The target is an addiction module antidote protein of the HigA family, from Oceanospirillaceae.

Target sequence: MSDTEVLSAPQFKPSHPGGIFKRQILAENNLTVTEAADRLGITRKHLSNFCNEHVPCSLDLAQRIAAATGSGVAMWINLQAKYDTWLAEHSEPPKVKAIG

Starting nanobody sequence: DVQLVESGGGLVQPGGSLRLSCAASGFISSIEAMGWFRQAPGKEREFIGSITFGTGLKFYAVSEKGRFTISRDNSKNTLYLQMNSLRPEDTAVYYCAAIASSVAGSFFQYWGQGTLVTVSS

A model of the two together, with the target as the first chain:
Amino acid sequence: MSDTEVLSAPQFKPSHPGGIFKRQILAENNLTVTEAADRLGITRKHLSNFCNEHVPCSLDLAQRIAAATGSGVAMWINLQAKYDTWLAEHSEPPKVKAIG
Amino acid sequence: DVQLVESGGGLVQPGGSLRLSCAASGFISSIEAMGWFRQAPGKEREFIGSITFGTGLKFYAVSEKGRFTISRDNSKNTLYLQMNSLRPEDTAVYYCAAIASSVAGSFFQYWGQGTLVTVSS
Repeated sequence: MSDTEVLSAPQFKPSHPGGIFKRQILAENNLTVTEAADRLGITRKHLSNFCNEHVPCSLDLAQRIAAATGSGVAMWINLQAKYDTWLAEHSEPPKVKAIG
Repeated sequence: DVQLVESGGGLVQPGGSLRLSCAASGFISSIEAMGWFRQAPGKEREFIGSITFGTGLKFYAVSEKGRFTISRDNSKNTLYLQMNSLRPEDTAVYYCAAIASSVAGSFFQYWGQGTLVTVSS
């Protein structure tokens, strides 16, 4: 796998899917949060929280975004997974006891 | 059924430009969106961007600082990918794909055979 540079992700935090949506969909297409929320069938408050990176890209939201933008649902699920992985690796875990 | 045929690939020098085309035929009334992917040797297929057929909404998965532009010819059902300022890392097979009306959800169901772009000095 000569892709070690890809597996060796940069030390900086990956973009939250909400930030990607805001920049690459809303700004690129001159859409307001209100217009986009209407098209996605969700509240403006929910979409605003997502764009401001306060809530994750849920399965339901990924399905809605992919359908509305023609971007494929897998991409959105994977963006959230990449973000969550970085957070988990750079946060103090809950206190647990080792299994085994 | 939908058939997709890419064209326009070839050998280009770094800094050069290339325009890829994807002609859609068959049951094209079912197409809701089309997009471009690429796959470099030994790497996974990477989504580049897409455009919806209804509203013309564009989405680019990564910011290439405007190097790549997706466009569509409404009268010919042809998708284009304009690639500028090409670099050796852009060397890949480029695929056109389509999302059609389906009960299964949003995923790219139809794929072209790909067109090779080689960026080499």

All structures and outcomes here are computed, and none has been tested by experiment.

What happens when the binder's CDR2 takes S50→G, L57→H, K58→L and F59→D? In the starting design, the first reference, S50 hydrogen-bonds to the backbone of target G70, L57 lies against target N29 and T69, and K58's backbone bonds to N29. F59 covers target Q24, I25, S71, M75 and W76.

Prediction: A large loss, with no reliable placement on the target. Putting a charge where an aromatic ring met a partly nonpolar patch is probably costly, though any of the four substitutions could contribute.

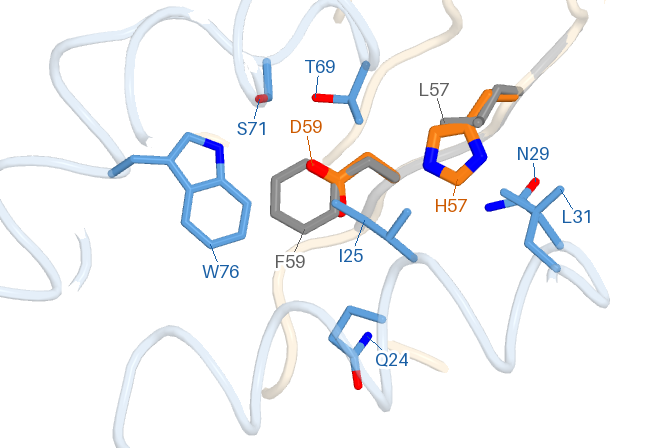
F59→D and L57→H overlaid on the reference pose near target I25, N29, T69 and W76, with old side chains gray, new ones orange and target residues blue. Throughout, dashed lines are the polar contacts of just the one model drawn; the description keeps to bonds found in a majority of the models.

How does a design with L57→I, K58→R and I99→M fare? Binder L57 and K58 both meet target N29, while I99 in CDR3 rests on target G70.

Prediction: It ranks higher and becomes the reference. The new residues keep their predecessors' contacts, and binder V62 now touches target Q24. These modest changes may refine the fit, but none can be singled out.

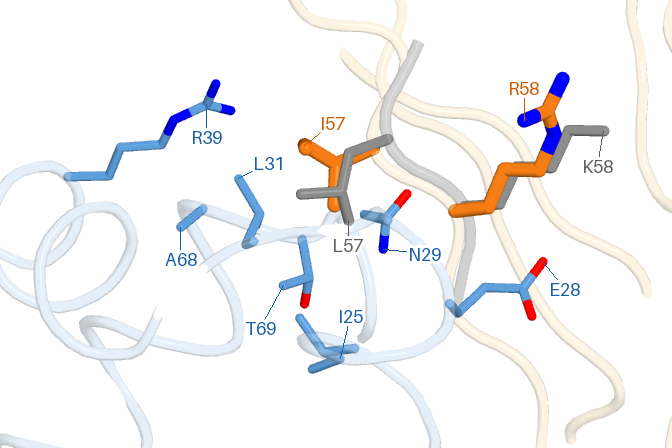
L57→I and K58→R beside target N29, L31, R39 and T69.

What follows from I28→T, T52→G, S101→K and F108→Y? Binder T52 in CDR2 sits against target T69, and F108 in CDR3 grazes target G70, S71 and G72. Binder I28 and S101 make no lasting contact.

Prediction: A gain, and all four substitutions enter the reference. Y108 presses on target G70 and hydrogen-bonds to its backbone, G52 only brushes target A68 and T69, and T28 and K101 stay unengaged. Binder E32, S50 and T55 gain contacts with target A67, G70 and R39 respectively, while binder A33, F47 and I57 lose packing against target G70, M75 and N29. The added hydroxyl and the room freed at 52 may together let the loops settle differently.

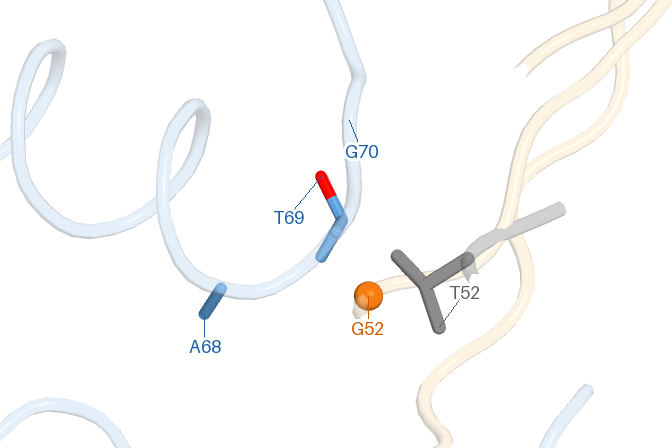
T52→G beside target A68, T69 and G70.

What does E32→F do in CDR1, where the glutamate leans on target A67?

Prediction: The design ranks about level, so E32 stays. Phenylalanine touches the same alanine, and its ring apparently finds nothing more to use.

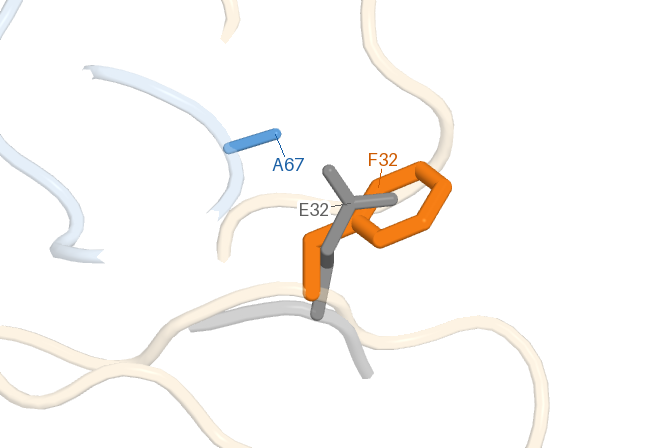
E32→F beside target A67.

How do S50→L, G52→L and F59→Q affect the binder? S50 hydrogen-bonds to the backbone of target T69 and G70, G52 skims target A68 and T69, and F59 contacts target Q24, I25, S71 and M75.

Prediction: This is a far poorer predicted binder, with no dependable pose. The leucines may crowd the target backbone, while glutamine gives up the ring's broad packing surface.

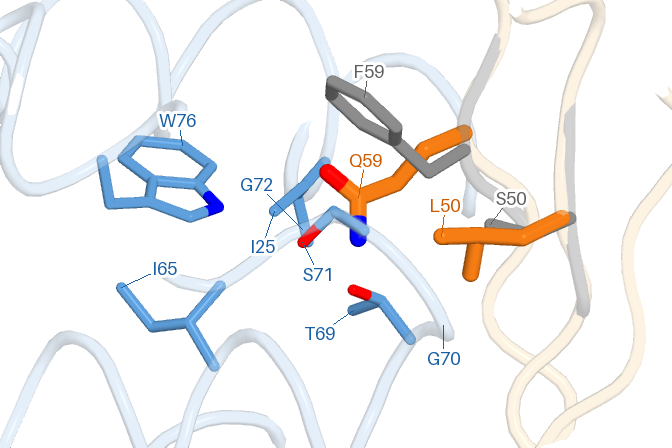
F59→Q and S50→L overlaid on the reference pose near target I25, T69, G70 and S71.

What if E32→R reverses the charge of the binder residue touching target A67?

Prediction: Essentially no change, and the reference stands. R32 still meets A67, although binder S50 loses its hydrogen bond to target G70. Charge seems to matter little at 32.

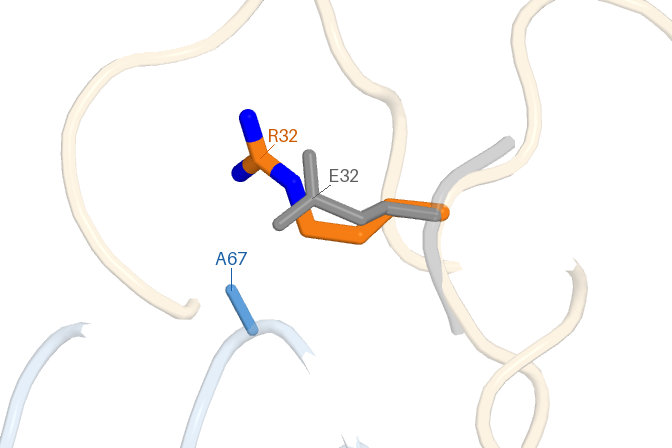
E32→R beside target A67.

Where does R58→T rank, given that this CDR2 arginine bonds to target N29 through its backbone?

Prediction: Far lower. T58 keeps that bond and even adds another to N29, so the contacts do not explain the result. Long, positive side chains such as lysine and arginine may suit the loop's shape or electrostatics better.

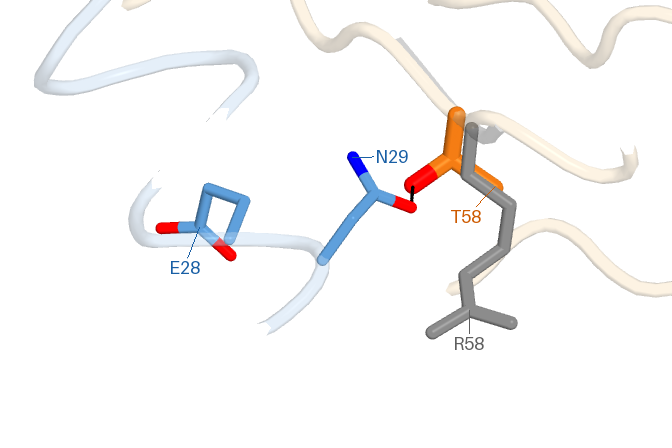
R58→T beside target E28 and N29.

What comes of I57→V, which shortens a CDR2 side chain nestled among target L31, R39 and T69?

Prediction: A large loss, leaving the binding geometry uncertain. Valine is just one carbon smaller than isoleucine or the original leucine, which suggests that the site needs their extra nonpolar reach.

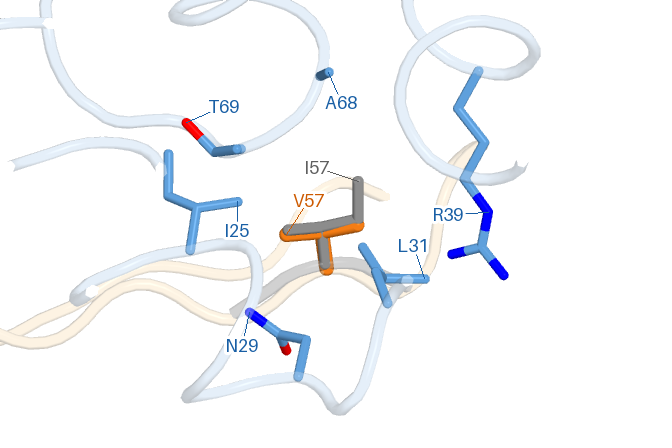
I57→V among target L31, R39 and T69.

And I57→Q, at the same contact with target L31, R39 and T69?

Prediction: The design ranks far lower and cannot be placed reliably. Glutamine has the length, but its polar amide is probably costly to bury where isoleucine fits.

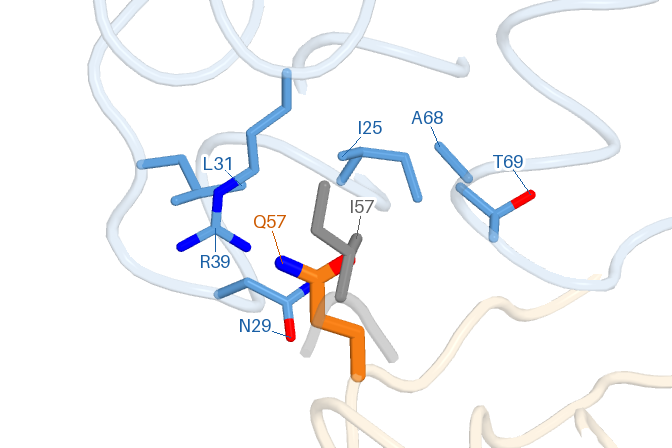
I57→Q among target L31, R39 and T69.

How does CDR2 respond to I51→L, G52→L, I57→T and F59→S? Binder I51 and G52 lightly touch target T69, I57 fits against target L31, R39 and T69, and F59 covers the patch around target I25 and M75.

Prediction: A much poorer predicted binder results, with no clear pose. Smaller, polar residues at 57 and 59 likely strip away hydrophobic packing, though the two leucines could also interfere.

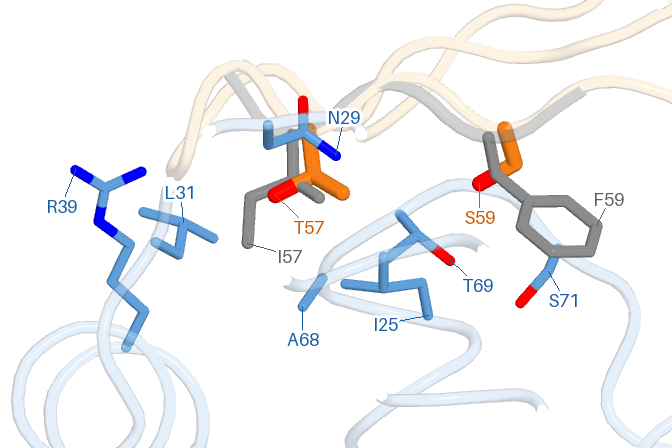
F59→S and I57→T overlaid on the reference pose near target I25, L31, T69 and S71.

What is the effect of F59→Y, which adds a hydroxyl to the ring lying on target Q24, I25, S71 and M75?

Prediction: The ranking hardly moves, and F59 is retained. Tyrosine reaches the same residues, suggesting that the shared aromatic ring does the work.

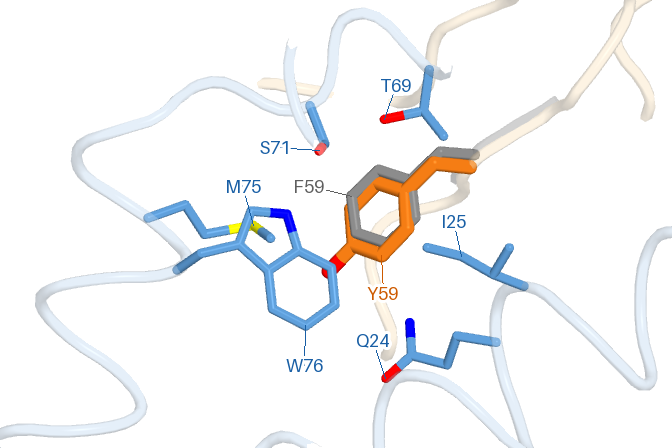
F59→Y beside target Q24, I25, S71 and M75.

What about S50→F, I57→V and S106→N? Binder S50 bonds to the target backbone at T69 and G70, I57 meets target L31, R39 and T69, and S106 in CDR3 touches target V73.

Prediction: A large loss, without a trustworthy pose. I57→V caused a large predicted loss alone, so any further cost from the bulky ring at 50 or the asparagine at 106 is unknown.

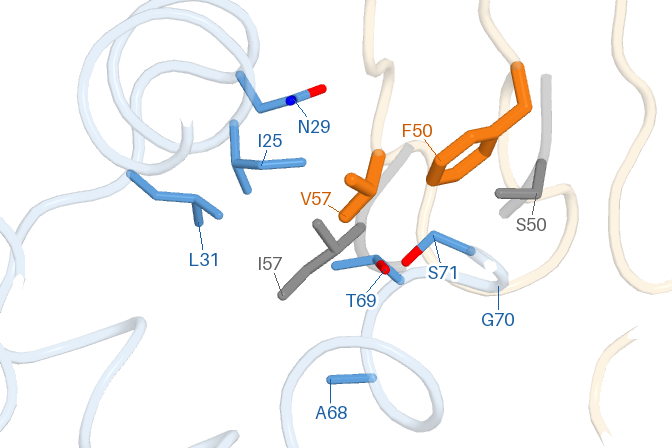
I57→V and S50→F near target L31, T69, G70 and S71.

Where do E32→V, I57→L, R58→T and Y108→L leave the design? In the reference, E32 touches target A67, I57 sits by target L31, R39 and T69, and R58 and Y108 hydrogen-bond to target N29 and G70 respectively.

Prediction: It ranks far lower, and its position on the target is unresolved. R58→T may be enough to explain this, and leucine at 108 also lacks tyrosine's hydrogen-bonding hydroxyl.

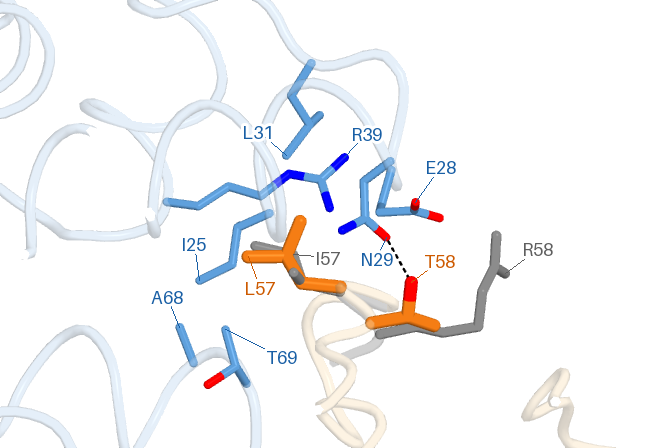
I57→L and R58→T near target N29, L31, R39 and T69.

What results from E32→G, T55→S, M99→R and V103→S? Binder E32 contacts target A67, T55 in CDR2 both packs against and hydrogen-bonds to target R39 and A68, and M99 rests on target G70. V103 in CDR3 has no regular partner.

Prediction: Roughly a tie, so nothing is carried forward. S55 preserves threonine's contacts, and R99 adds hydrogen bonds to the backbone of target A66 and S71. However, G32 and S103 hold no contact, binder F59 leaves target Q24, and Y108 loses its packing against target G70. Gains and losses may cancel.

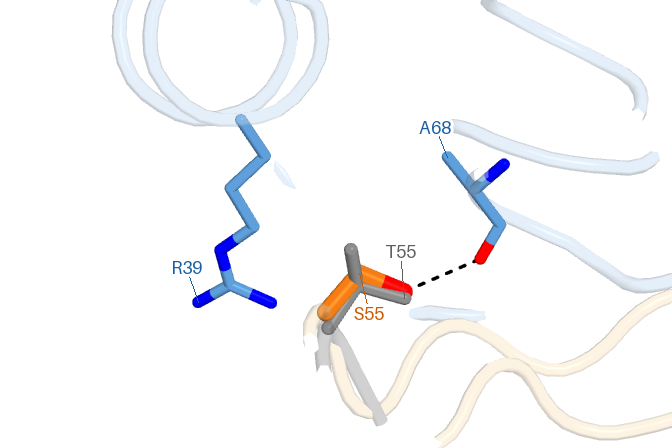
T55→S beside target R39 and A68.

How does A33→V play out in CDR1, where the alanine just grazes target T69 and G70?

Prediction: The loss is large, and no convincing complex emerges. A light contact need not mean spare room: branched valine may crowd the target or neighbouring binder residues.

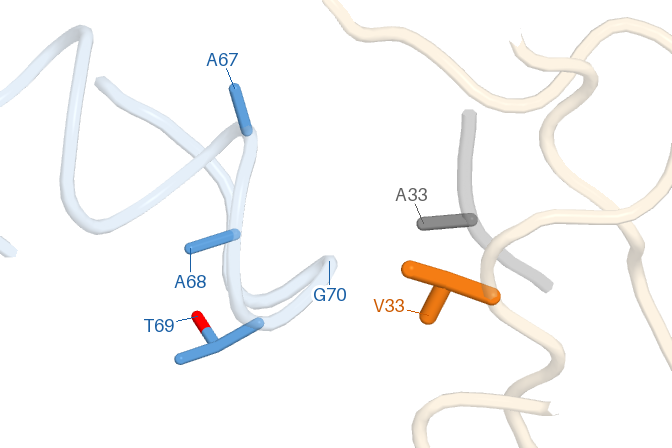
A33→V near target A67, A68, T69 and G70.

What does T55→I change? The threonine lies against target R39 and A68, bonding to R39 through its own backbone and to A68's backbone through its side chain.

Prediction: The design is a far poorer predicted binder with no settled pose. Serine kept these contacts, so isoleucine's missing hydroxyl or greater bulk is the likely cause.

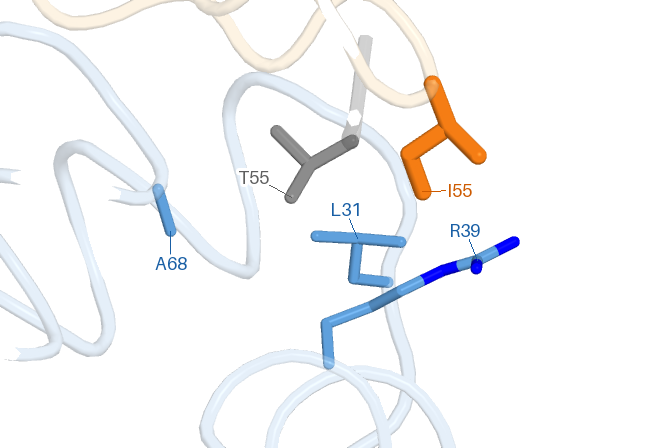
T55→I near target L31, R39 and A68.

How do E32→R, M99→R and S106→L combine? The old residues touch target A67, G70 and V73 respectively.

Prediction: Together they rank far lower, and the interface cannot be modelled with confidence. Each arginine has appeared in a design that held level, so suspicion falls on leucine crowding target V73, although that substitution is not tested alone.

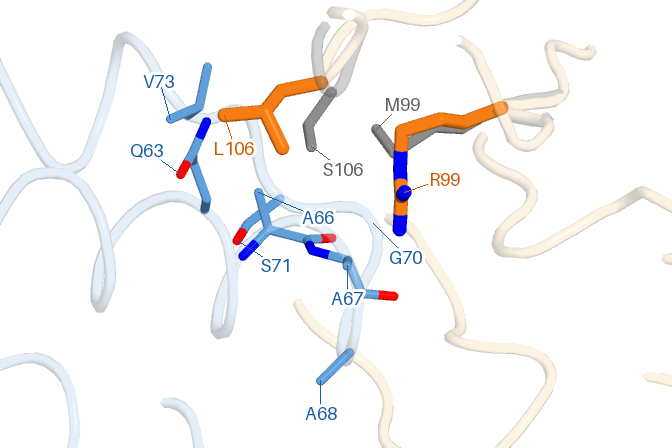
S106→L and M99→R overlaid on the reference pose near target A66, G70, S71 and V73.

What happens with S50→N, I51→P, G56→R and F59→N in CDR2? S50 bonds to target T69 and G70, I51 and G56 brush target T69 and N29 respectively, and F59 spans target Q24, I25, S71 and M75.

Prediction: A large loss, with no credible placement. Removing the aromatic ring could be responsible, as could distorting the loop by adding proline and replacing flexible glycine.

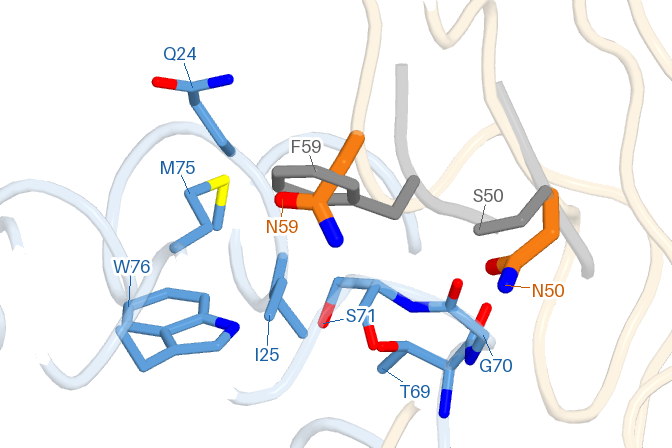
F59→N and S50→N overlaid on the reference pose near target I25, T69, G70 and M75.

What does M99→R do by itself, replacing the CDR3 methionine that rests on target G70?

Prediction: The design ranks higher and becomes the reference. R99 keeps the packing and hydrogen-bonds to the backbone of target A66, G70 and S71, probably because arginine's tip can donate to several carbonyl oxygens at once. Binder R58 also gains a bond to target N29. These additions apparently outweigh the loss of binder S50's bond to target G70 and of the contacts that binder F59 and Y60 made with target Q24. Accompanying substitutions seem to have masked this benefit earlier.

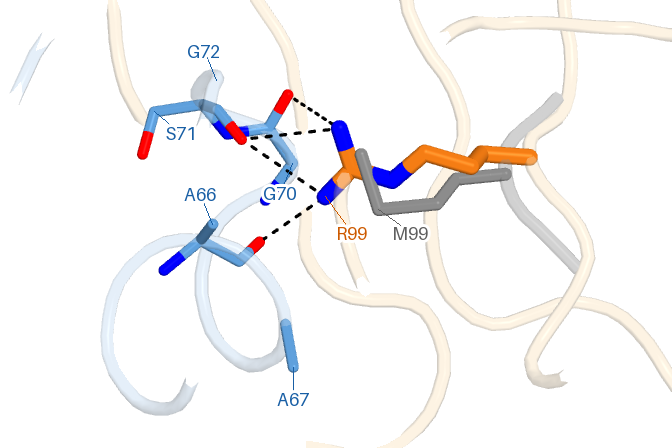
M99→R beside target A66, G70 and S71.

The best design overall ranks far higher than the start and has a confidently modelled interface. It carries I28→T, T52→G, L57→I, K58→R, I99→R, S101→K and F108→Y.

Final sequence: DVQLVESGGGLVQPGGSLRLSCAASGFTSSIEAMGWFRQAPGKEREFIGSIGFGTGIRFYAVSEKGRFTISRDNSKNTLYLQMNSLRPEDTAVYYCAARAKSVAGSFYQYWGQGTLVTVSS

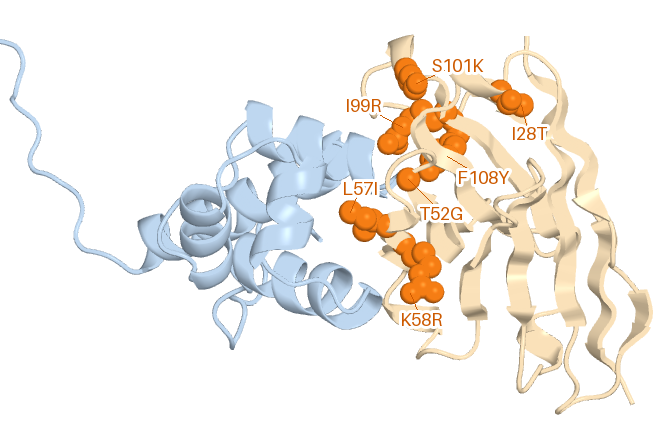
The whole final complex, with the target pale blue, the binder pale orange and side chains that differ from the start as orange spheres.

Against this target, the predictions favor a binder that combines hydrophobic packing from CDR2 with hydrogen bonds to the target backbone between A66 and V73. The packing calls for isoleucine at binder position 57 and an aromatic ring, phenylalanine or tyrosine, at 59. The hydrogen bonds come from small hydroxyl-bearing residues at 50 and 55, arginine at 99, tyrosine at 108 and the backbone of binder G105. A long, positive side chain is preferred at 58, next to target N29, while position 32 tolerates very different chemistry.

The predictions argue against a shorter or polar residue at binder position 57, threonine at 58, isoleucine at 55 and valine at 33. Bulk at 50, 52 or 106 and loss of the ring at 59 also look unfavorable, though that evidence comes only from combined substitutions.